Mutating a minibinder against an actinomycete thioesterase

The target is a thioesterase from Actinomycetes, or possibly one domain of it. Thioesterases hydrolyze thioester bonds.

Target sequence: MAAGETLQVDDGGRLIAFTYDDMMRYHGPHSPAGVAVAFKVMQRAFGELCADAPPPRRSVAVRTAFRGPGARDGFEAVLRAVTGGRYVVDRSLVRGDRGRLLEDFVFEVTIGRRAATLLLRDGFVTEEFIDLARIEGRTPEQERRLDELKAALAQQVMAADARDLFDLE

The binder is a 73-residue minibinder with this starting sequence: MERLKRYARDLLLGDDYRRLMRAFEDDPGASEAEFAERFLGYLRTRPREYADIEEYRRALRVAERAARELRRR

Predicted starting complex, target first:
Amino acid sequence: MAAGETLQVDDGGRLIAFTYDDMMRYHGPHSPAGVAVAFKVMQRAFGELCADAPPPRRSVAVRTAFRGPGARDGFEAVLRAVTGGRYVVDRSLVRGDRGRLLEDFVFEVTIGRRAATLLLRDGFVTEEFIDLARIEGRTPEQERRLDELKAALAQQVMAADARDLFDLE
Amino acid sequence: MERLKRYARDLLLGDDYRRLMRAFEDDPGASEAEFAERFLGYLRTRPREYADIEEYRRALRVAERAARELRRR
């Protein structure tokens, strides 16, 4: 059982704690890497933008270049950001100068009036992962391989310190 | 069929996706057109949740084309 790390939000004066597994139960099994990235984005951003207390749940908004449904569902599970209208996929945030492995992993988090942009650092996403993820109409073998890579990336991301995963802007 | 399932996975919130897939799995004789019609139901009731408008438009076109076969039967 994965244990230890939690995210906390303040929902109307009540603290709610979420683990990575809570987010995965909401999302399902398909996109564990995206869920892991969302977990670490929130962990890092909460520490940067709201260090003294869990943020008010409805004060948190996310804009991202990343299209993955795991990350979206992770932000929904913790923040209700999709149903609350506080989650936007915005392709103008793509950072092409960071290269094809990193260009989509851009997360702008706002808590109240404070904001930070988190940019996934090199060393996690591989060329094989990106190549497979971008294939339209993957074969069953390619799907199995991509699933293996998603699980491996999720484990790697969850094992890393959130301060080591992202550059801040 | 697999293309439509991928769109559903990528576009629908996890709860909606699981409901759609459970309903389809409980009816193993369901056609691609029947799947598409159910998927369209979800897409049309939650339009503000689809921030990637281009992917949403593509999914609508594919699903509407697939669902058209239901109306001819």

The target site combines helical residues such as Tyr26, His27, Arg72, Asp73, Glu76 and Val82 with the strand residues Tyr87 and Val89 and the loop residues His30, Arg67 and Glu136. Every structure here is predicted, and every verdict on binding comes from scoring those models, with nothing measured.

Each variant is built on the current lead, the best design so far, and compared with it. Mutations always refer to the binder. The first lead is the starting design, which the prediction cannot place reliably on the target.

Variant 1 combines Arg6Asp in helix 1 with Asp52Trp in a loop. Neither original residue has dependable contacts. The variant is inferior by the score and still has no settled position, so contacts cannot explain the difference.

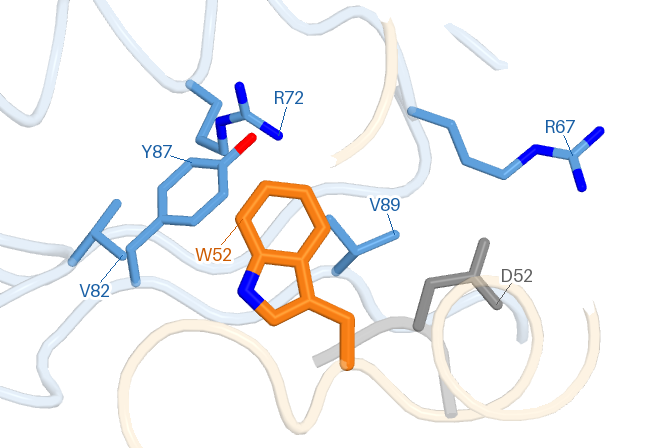
Asp52Trp is shown with target Arg67, Arg72 and Val89, with the old side chain gray, the new one orange and target residues blue. Each close-up shows one of several predicted models, with close polar atoms joined by dashes; the text follows the consensus of the predictions, so the two can differ.

Variant 2 makes Leu11Gln in helix 1 and Gly14Arg in helix 2, again at positions without known partners. The pair is predicted to impair binding. Both new side chains are polar, but no credible interface forms in which to judge them.

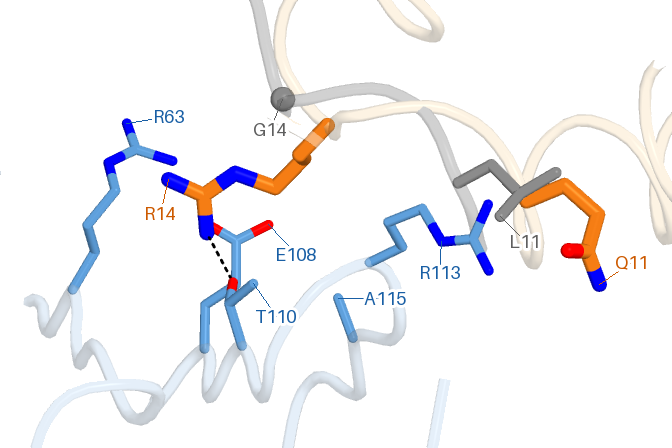
Gly14Arg and Leu11Gln are shown with target Arg63, Glu108 and Arg113, the designs superimposed.

Variant 3 tries Arg3Val in helix 1 and Leu13Ile in the following loop, where contacts are equally undefined. It is inferior by the score. Its placement remains uncertain, and the starting design stays the lead.

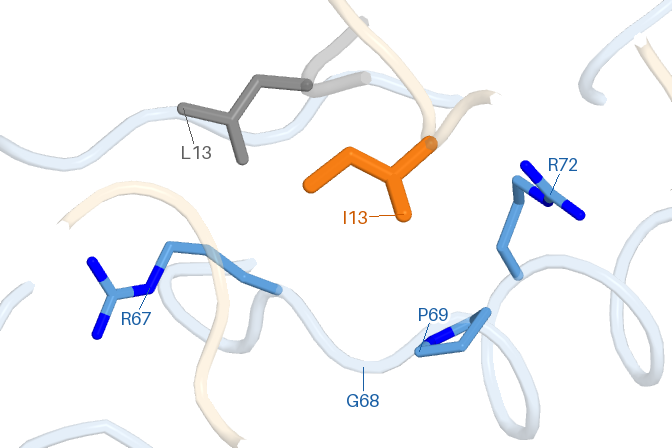
Leu13Ile is shown with target Arg67, Pro69 and Arg72, the designs superimposed.

Variant 4 carries only Gly14Ala, replacing a glycine with no established partner at the start of helix 2. Predicted binding improves greatly, and this becomes the current lead. The binder now docks convincingly, with Ala14 against target Tyr26 and His27. The methyl group probably supplies a compact contact with these rings, and alanine also favors a helix more than flexible glycine does.

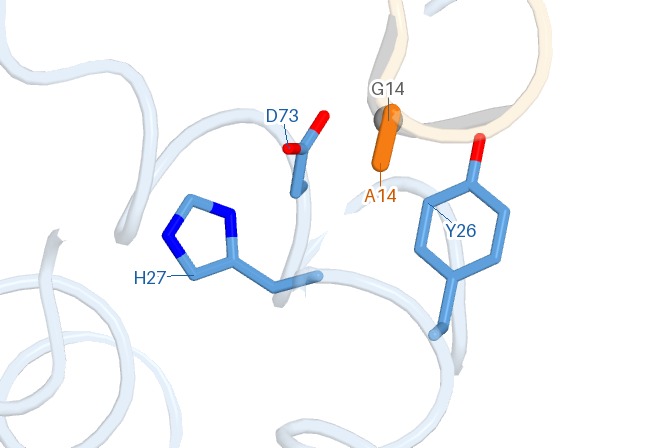
Gly14Ala is shown with target Tyr26, His27 and Asp73.

Variant 5 pairs Leu12Ala with Glu49Asp. In the loop, Leu12 hydrogen-bonds through its backbone to target Arg72, while Glu49 in helix 3 only grazes target Val82 and Thr83. The result is far inferior by the score. Reliable docking is lost, and either shortened side chain could be responsible.

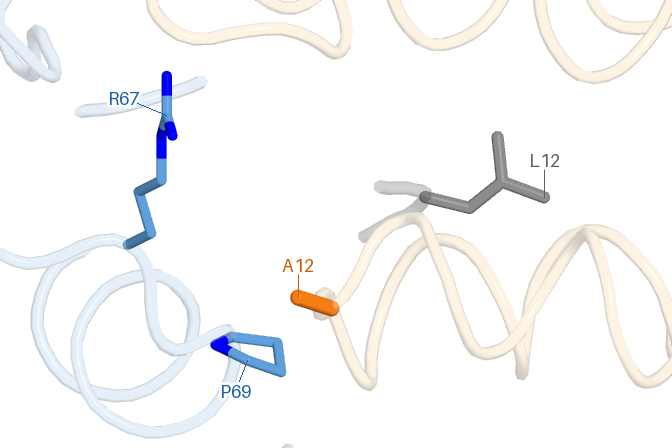
Leu12Ala is shown with target Arg67 and Pro69, the designs superimposed.

Variant 6 combines Ala14Gly with Ser31Thr. Ala14 rests on target Tyr26 and His27, and the loop residue Ser31 has no lasting contact. These mutations are predicted to impair binding severely, and the pose becomes uncertain again. The return to glycine is the likely cause, given variant 4, although Thr31 may contribute.

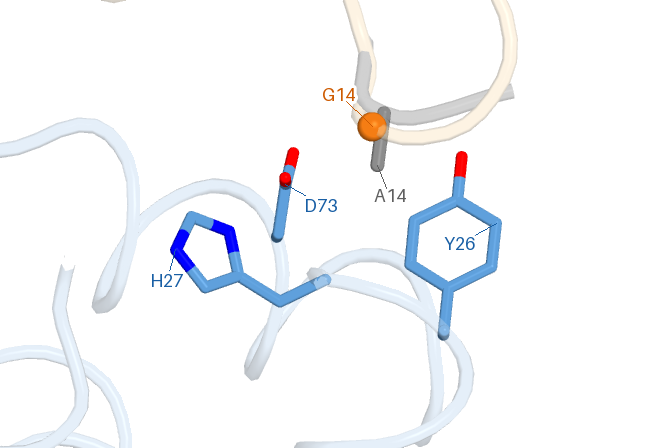
Ala14Gly is shown with target Tyr26, His27 and Asp73.

Variant 7 makes Leu12Ala alone, at the residue whose backbone bonds to target Arg72. It is far inferior by the score, with no dependable pose. This mutation is therefore enough to account for variant 5. Alanine has the same backbone groups, so the leucine side chain probably helps hold the loop in shape.

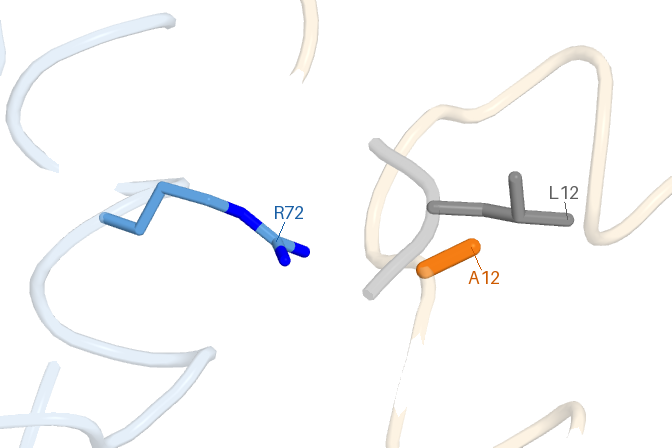
Leu12Ala is shown with target Arg72, the designs superimposed.

Variant 8 introduces Leu12Tyr and Glu55Asn. Leu12 supplies the backbone bond to target Arg72, and Glu55 in helix 4 lies against target Arg67 in a salt bridge. Predicted binding falls sharply, and the binder no longer settles in place. Tyrosine may distort the loop, and neutral asparagine cannot form a salt bridge, but the effects are not separated.

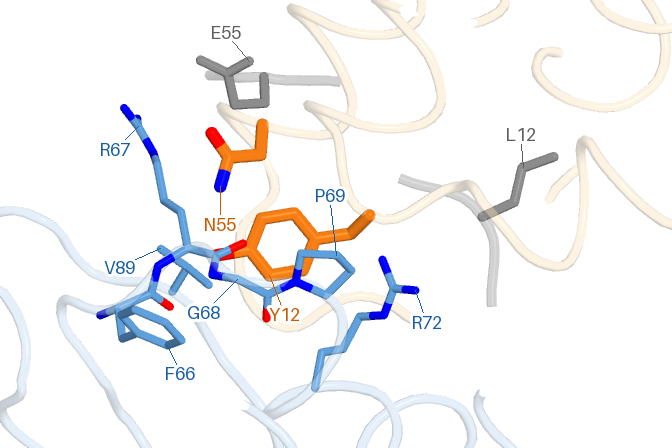
Leu12Tyr and Glu55Asn are shown with target Arg67, Pro69 and Arg72, the designs superimposed.

Variant 9 contains Leu13Asp and Leu70Arg. Leu13 nestles against target Arg72, Glu76 and Val82, whereas Leu70 in helix 4 makes no regular contact. By the score it is much inferior, and docking becomes unreliable. Aspartate would put a negative charge beside Glu76 and nonpolar Val82, although Arg70 might also disturb the binder's fold.

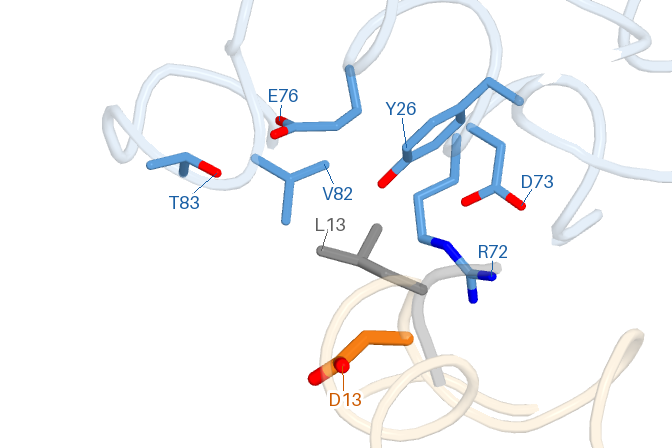
Leu13Asp is shown with target Arg72, Glu76 and Val82.

Variant 10 makes Asp10Phe and Asp52Leu. Asp10 in helix 1 bonds through its backbone to target Arg72. Asp52 touches target Val89 and Arg67, forming a salt bridge with the latter. A large impairment of binding is predicted, and no trustworthy pose remains. Removing acidic groups near target arginines is a plausible cause, without either mutation being singled out.

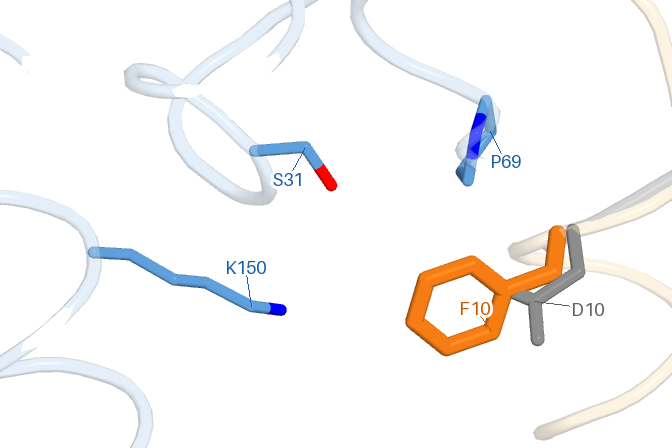
Asp10Phe is shown with target Ser31, Pro69 and Lys150, the designs superimposed.

Variant 11 joins Leu12Gly to Leu13Asp, changing neighbors that both contact target Arg72, with Leu13 also reaching Glu76 and Val82. It is far inferior by the score and cannot be placed with confidence. The loop probably suffers from added flexibility, lost nonpolar packing, or both.

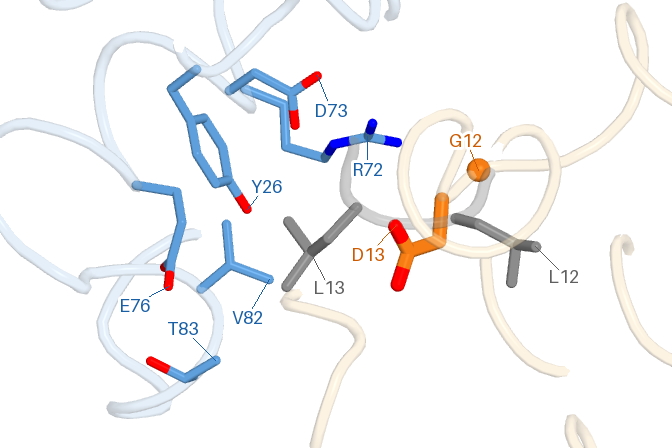
Leu13Asp and Leu12Gly are shown with target Arg72, Glu76 and Val82, the designs superimposed.

Variant 12 tests Ala14Tyr, where alanine meets target Tyr26 and His27. The mutation is predicted to impair binding heavily, leaving the pose unresolved. Aromatic rings can stack favorably, but this position seems too confined to suit one.

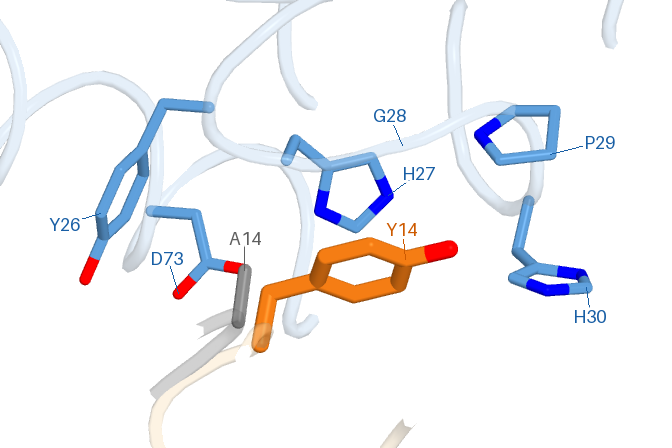
Ala14Tyr is shown with target Tyr26, His27, His30 and Asp73.

Variant 13 brings together Arg18Trp and Asp52Trp. Arg18 in helix 2 hydrogen-bonds to the backbone of target Tyr26, and Asp52 contacts target Arg67 and Val89. The score marks it as far inferior, and a stable placement is missing. Each bulky ring replaces a polar interaction, so either could explain the loss.

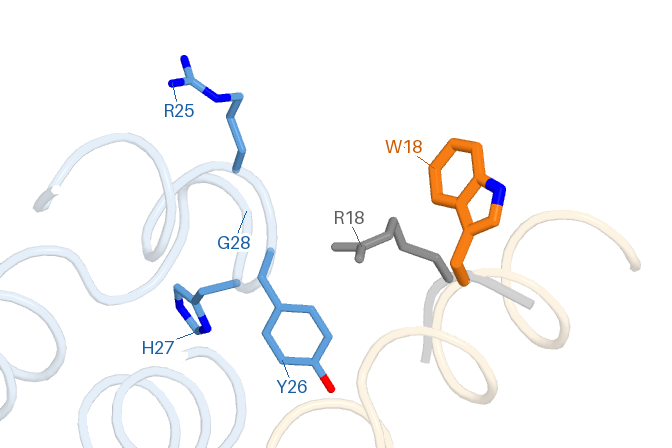
Arg18Trp is shown with target Arg25, Tyr26 and His27, the designs superimposed.

Variant 14 makes Leu11Phe and Val62Ile. The backbone of Leu11 bonds to target Arg72, and Val62 in helix 4 has no steady partner. The variant is superior by the score, and both mutations enter the current lead. Phe11 keeps the backbone bond, while Ile62 makes no persistent contact. Elsewhere, binder Asp10 now touches target Pro69, and binder Arg9 is no longer close to the like charge of target Arg138. The larger side chains may adjust the binder's packing, but neither can take the credit alone.

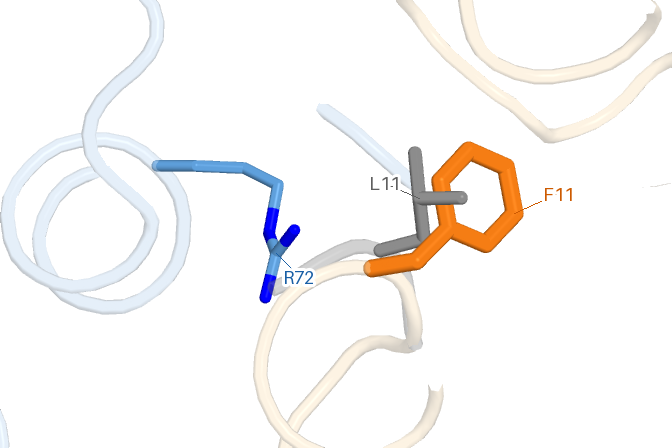
Leu11Phe is shown with target Arg72.

Variant 15 carries Pro47Ala in helix 3, at a position without regular target contact. It is predicted to improve binding and becomes the current lead. Ala47 also stays clear of the target. Binder Glu49 and Ile53 gain packing against target Val82 and Val89, respectively. Binder Leu13 loses its contact with target Arg72, and binder Ala51 loses those with target Tyr87 and Val89. Removing proline's backbone constraint may let this segment settle differently.

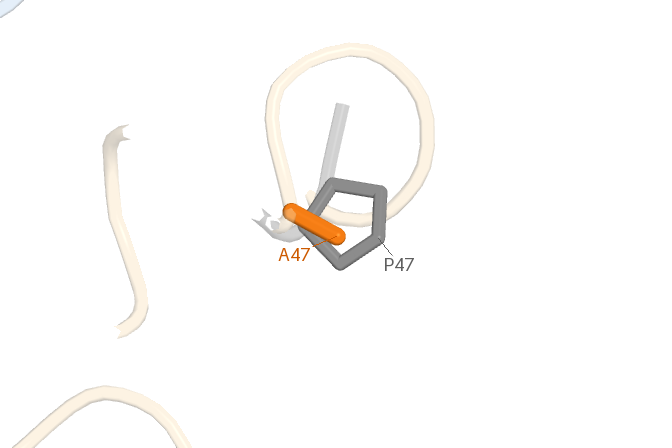
Pro47Ala is shown, with no target residue near enough to be drawn.

Variant 16 applies two conservative mutations, Leu12Ile and Glu55Asp. Leu12 makes the backbone bond to target Arg72, and Glu55 the salt bridge to target Arg67. The outcome is far inferior by the score. Both interactions survive, and binder Leu13 and Tyr50 gain packing, while the contacts just acquired by Glu49 and Ile53 disappear. These changes do not readily explain so large a drop. Isoleucine's branching near the backbone or aspartate's shorter reach may strain the fit.

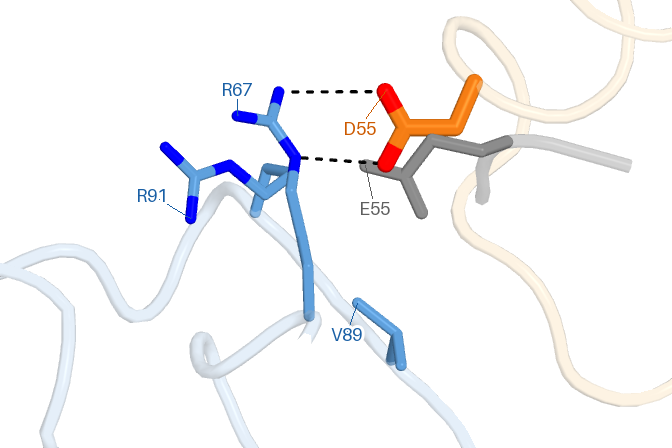
Glu55Asp is shown with target Arg67, Val89 and Arg91.

Variant 17 makes Ala51Leu in a loop and Ala66Leu in helix 4, where neither alanine consistently touches the target. Binding is predicted to improve, and both are carried into the current lead. Leu51 just brushes target Arg72, and Leu66 has no lasting partner, but the pose shifts. Binder Tyr50 now meets target Val82, and binder Asp52 bridges to target Arg67 and touches Val89. Binder Glu49 and Ile53 lose their packing, and Ala14 leaves target His27. The benefit probably comes from this reseating, with each leucine's share unknown.

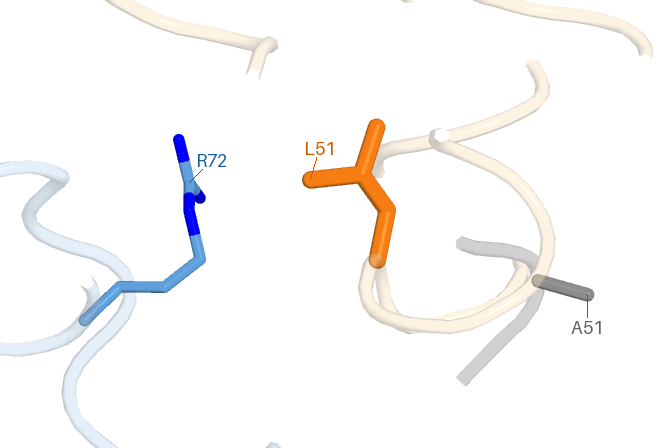
Ala51Leu is shown with target Arg72, the designs superimposed.

Variant 18 tries Ala14Tyr in this new setting, where Ala14 lies against target Tyr26 and bonds through its backbone to target Asp73. It is far inferior by the score. This time the binder stays docked, and Tyr14 keeps both interactions while adding target His27. However, binder Arg18 loses its hydrogen bond to the target Tyr26 backbone. As in variant 12, the ring is probably too bulky, here displacing a neighboring interaction.

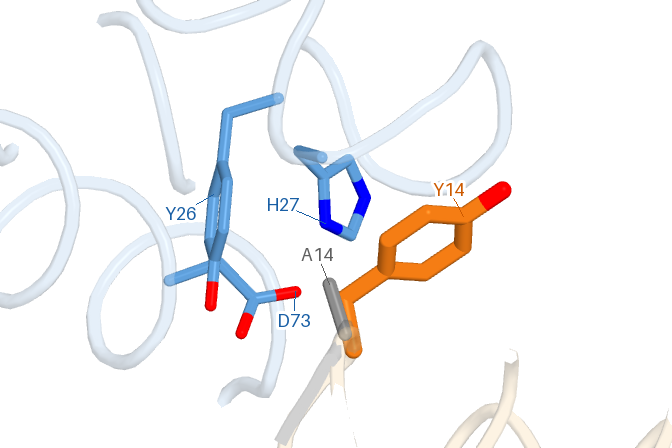
Ala14Tyr is shown with target Tyr26, His27 and Asp73.

The best design is variant 17, which carries Leu11Phe, Gly14Ala, Pro47Ala, Ala51Leu, Val62Ile and Ala66Leu. It is far superior to the start by the score, and its interface is predicted with confidence.

Final sequence: MERLKRYARDFLLADDYRRLMRAFEDDPGASEAEFAERFLGYLRTRAREYLDIEEYRRALRIAERLARELRRR

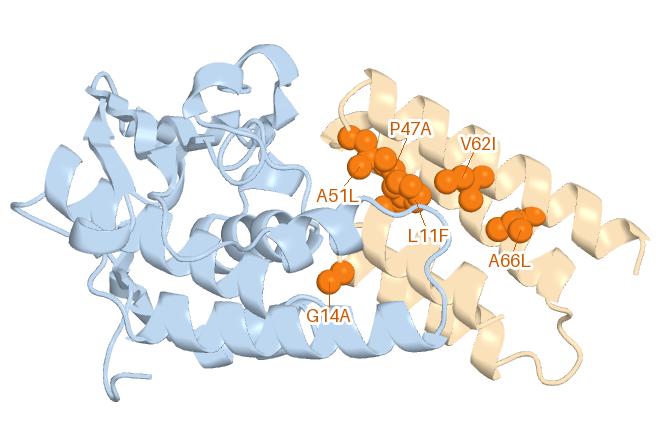
The final complex has the target in pale blue and the binder in pale orange, with side chains that differ from the start as orange spheres.

The predictions favor a binder that fits closely around target Tyr26 and Arg72. Binder position 14 is best served by alanine, with glycine apparently too small or flexible and tyrosine too large. Binder Asp15 and Arg18 add hydrogen bonds to target Tyr26, and the backbones of binder Asp10 and Leu12 engage target Arg72. Leucine is favored at position 12, where every variant with a replacement is far inferior, though only alanine is tested alone. Nonpolar Leu13 and Tyr50 cover target Val82.

The models also favor complementary charges. Binder Asp52 and Glu54 form salt bridges with target Arg67, with Glu55 alongside, while binder Arg6 and Arg58 pair with target Glu143 and Glu136, respectively. Binder Arg9 hydrogen-bonds to target His30, and Ile62 rests against target Glu136. On the weaker evidence of paired mutations, the predictions argue against a charge at position 13 and against hydrophobic replacements for Asp10, Arg18 or Asp52. They favor keeping these contacts while refining the supporting positions, with alanine at 47 and larger nonpolar side chains among 11, 51, 62 and 66.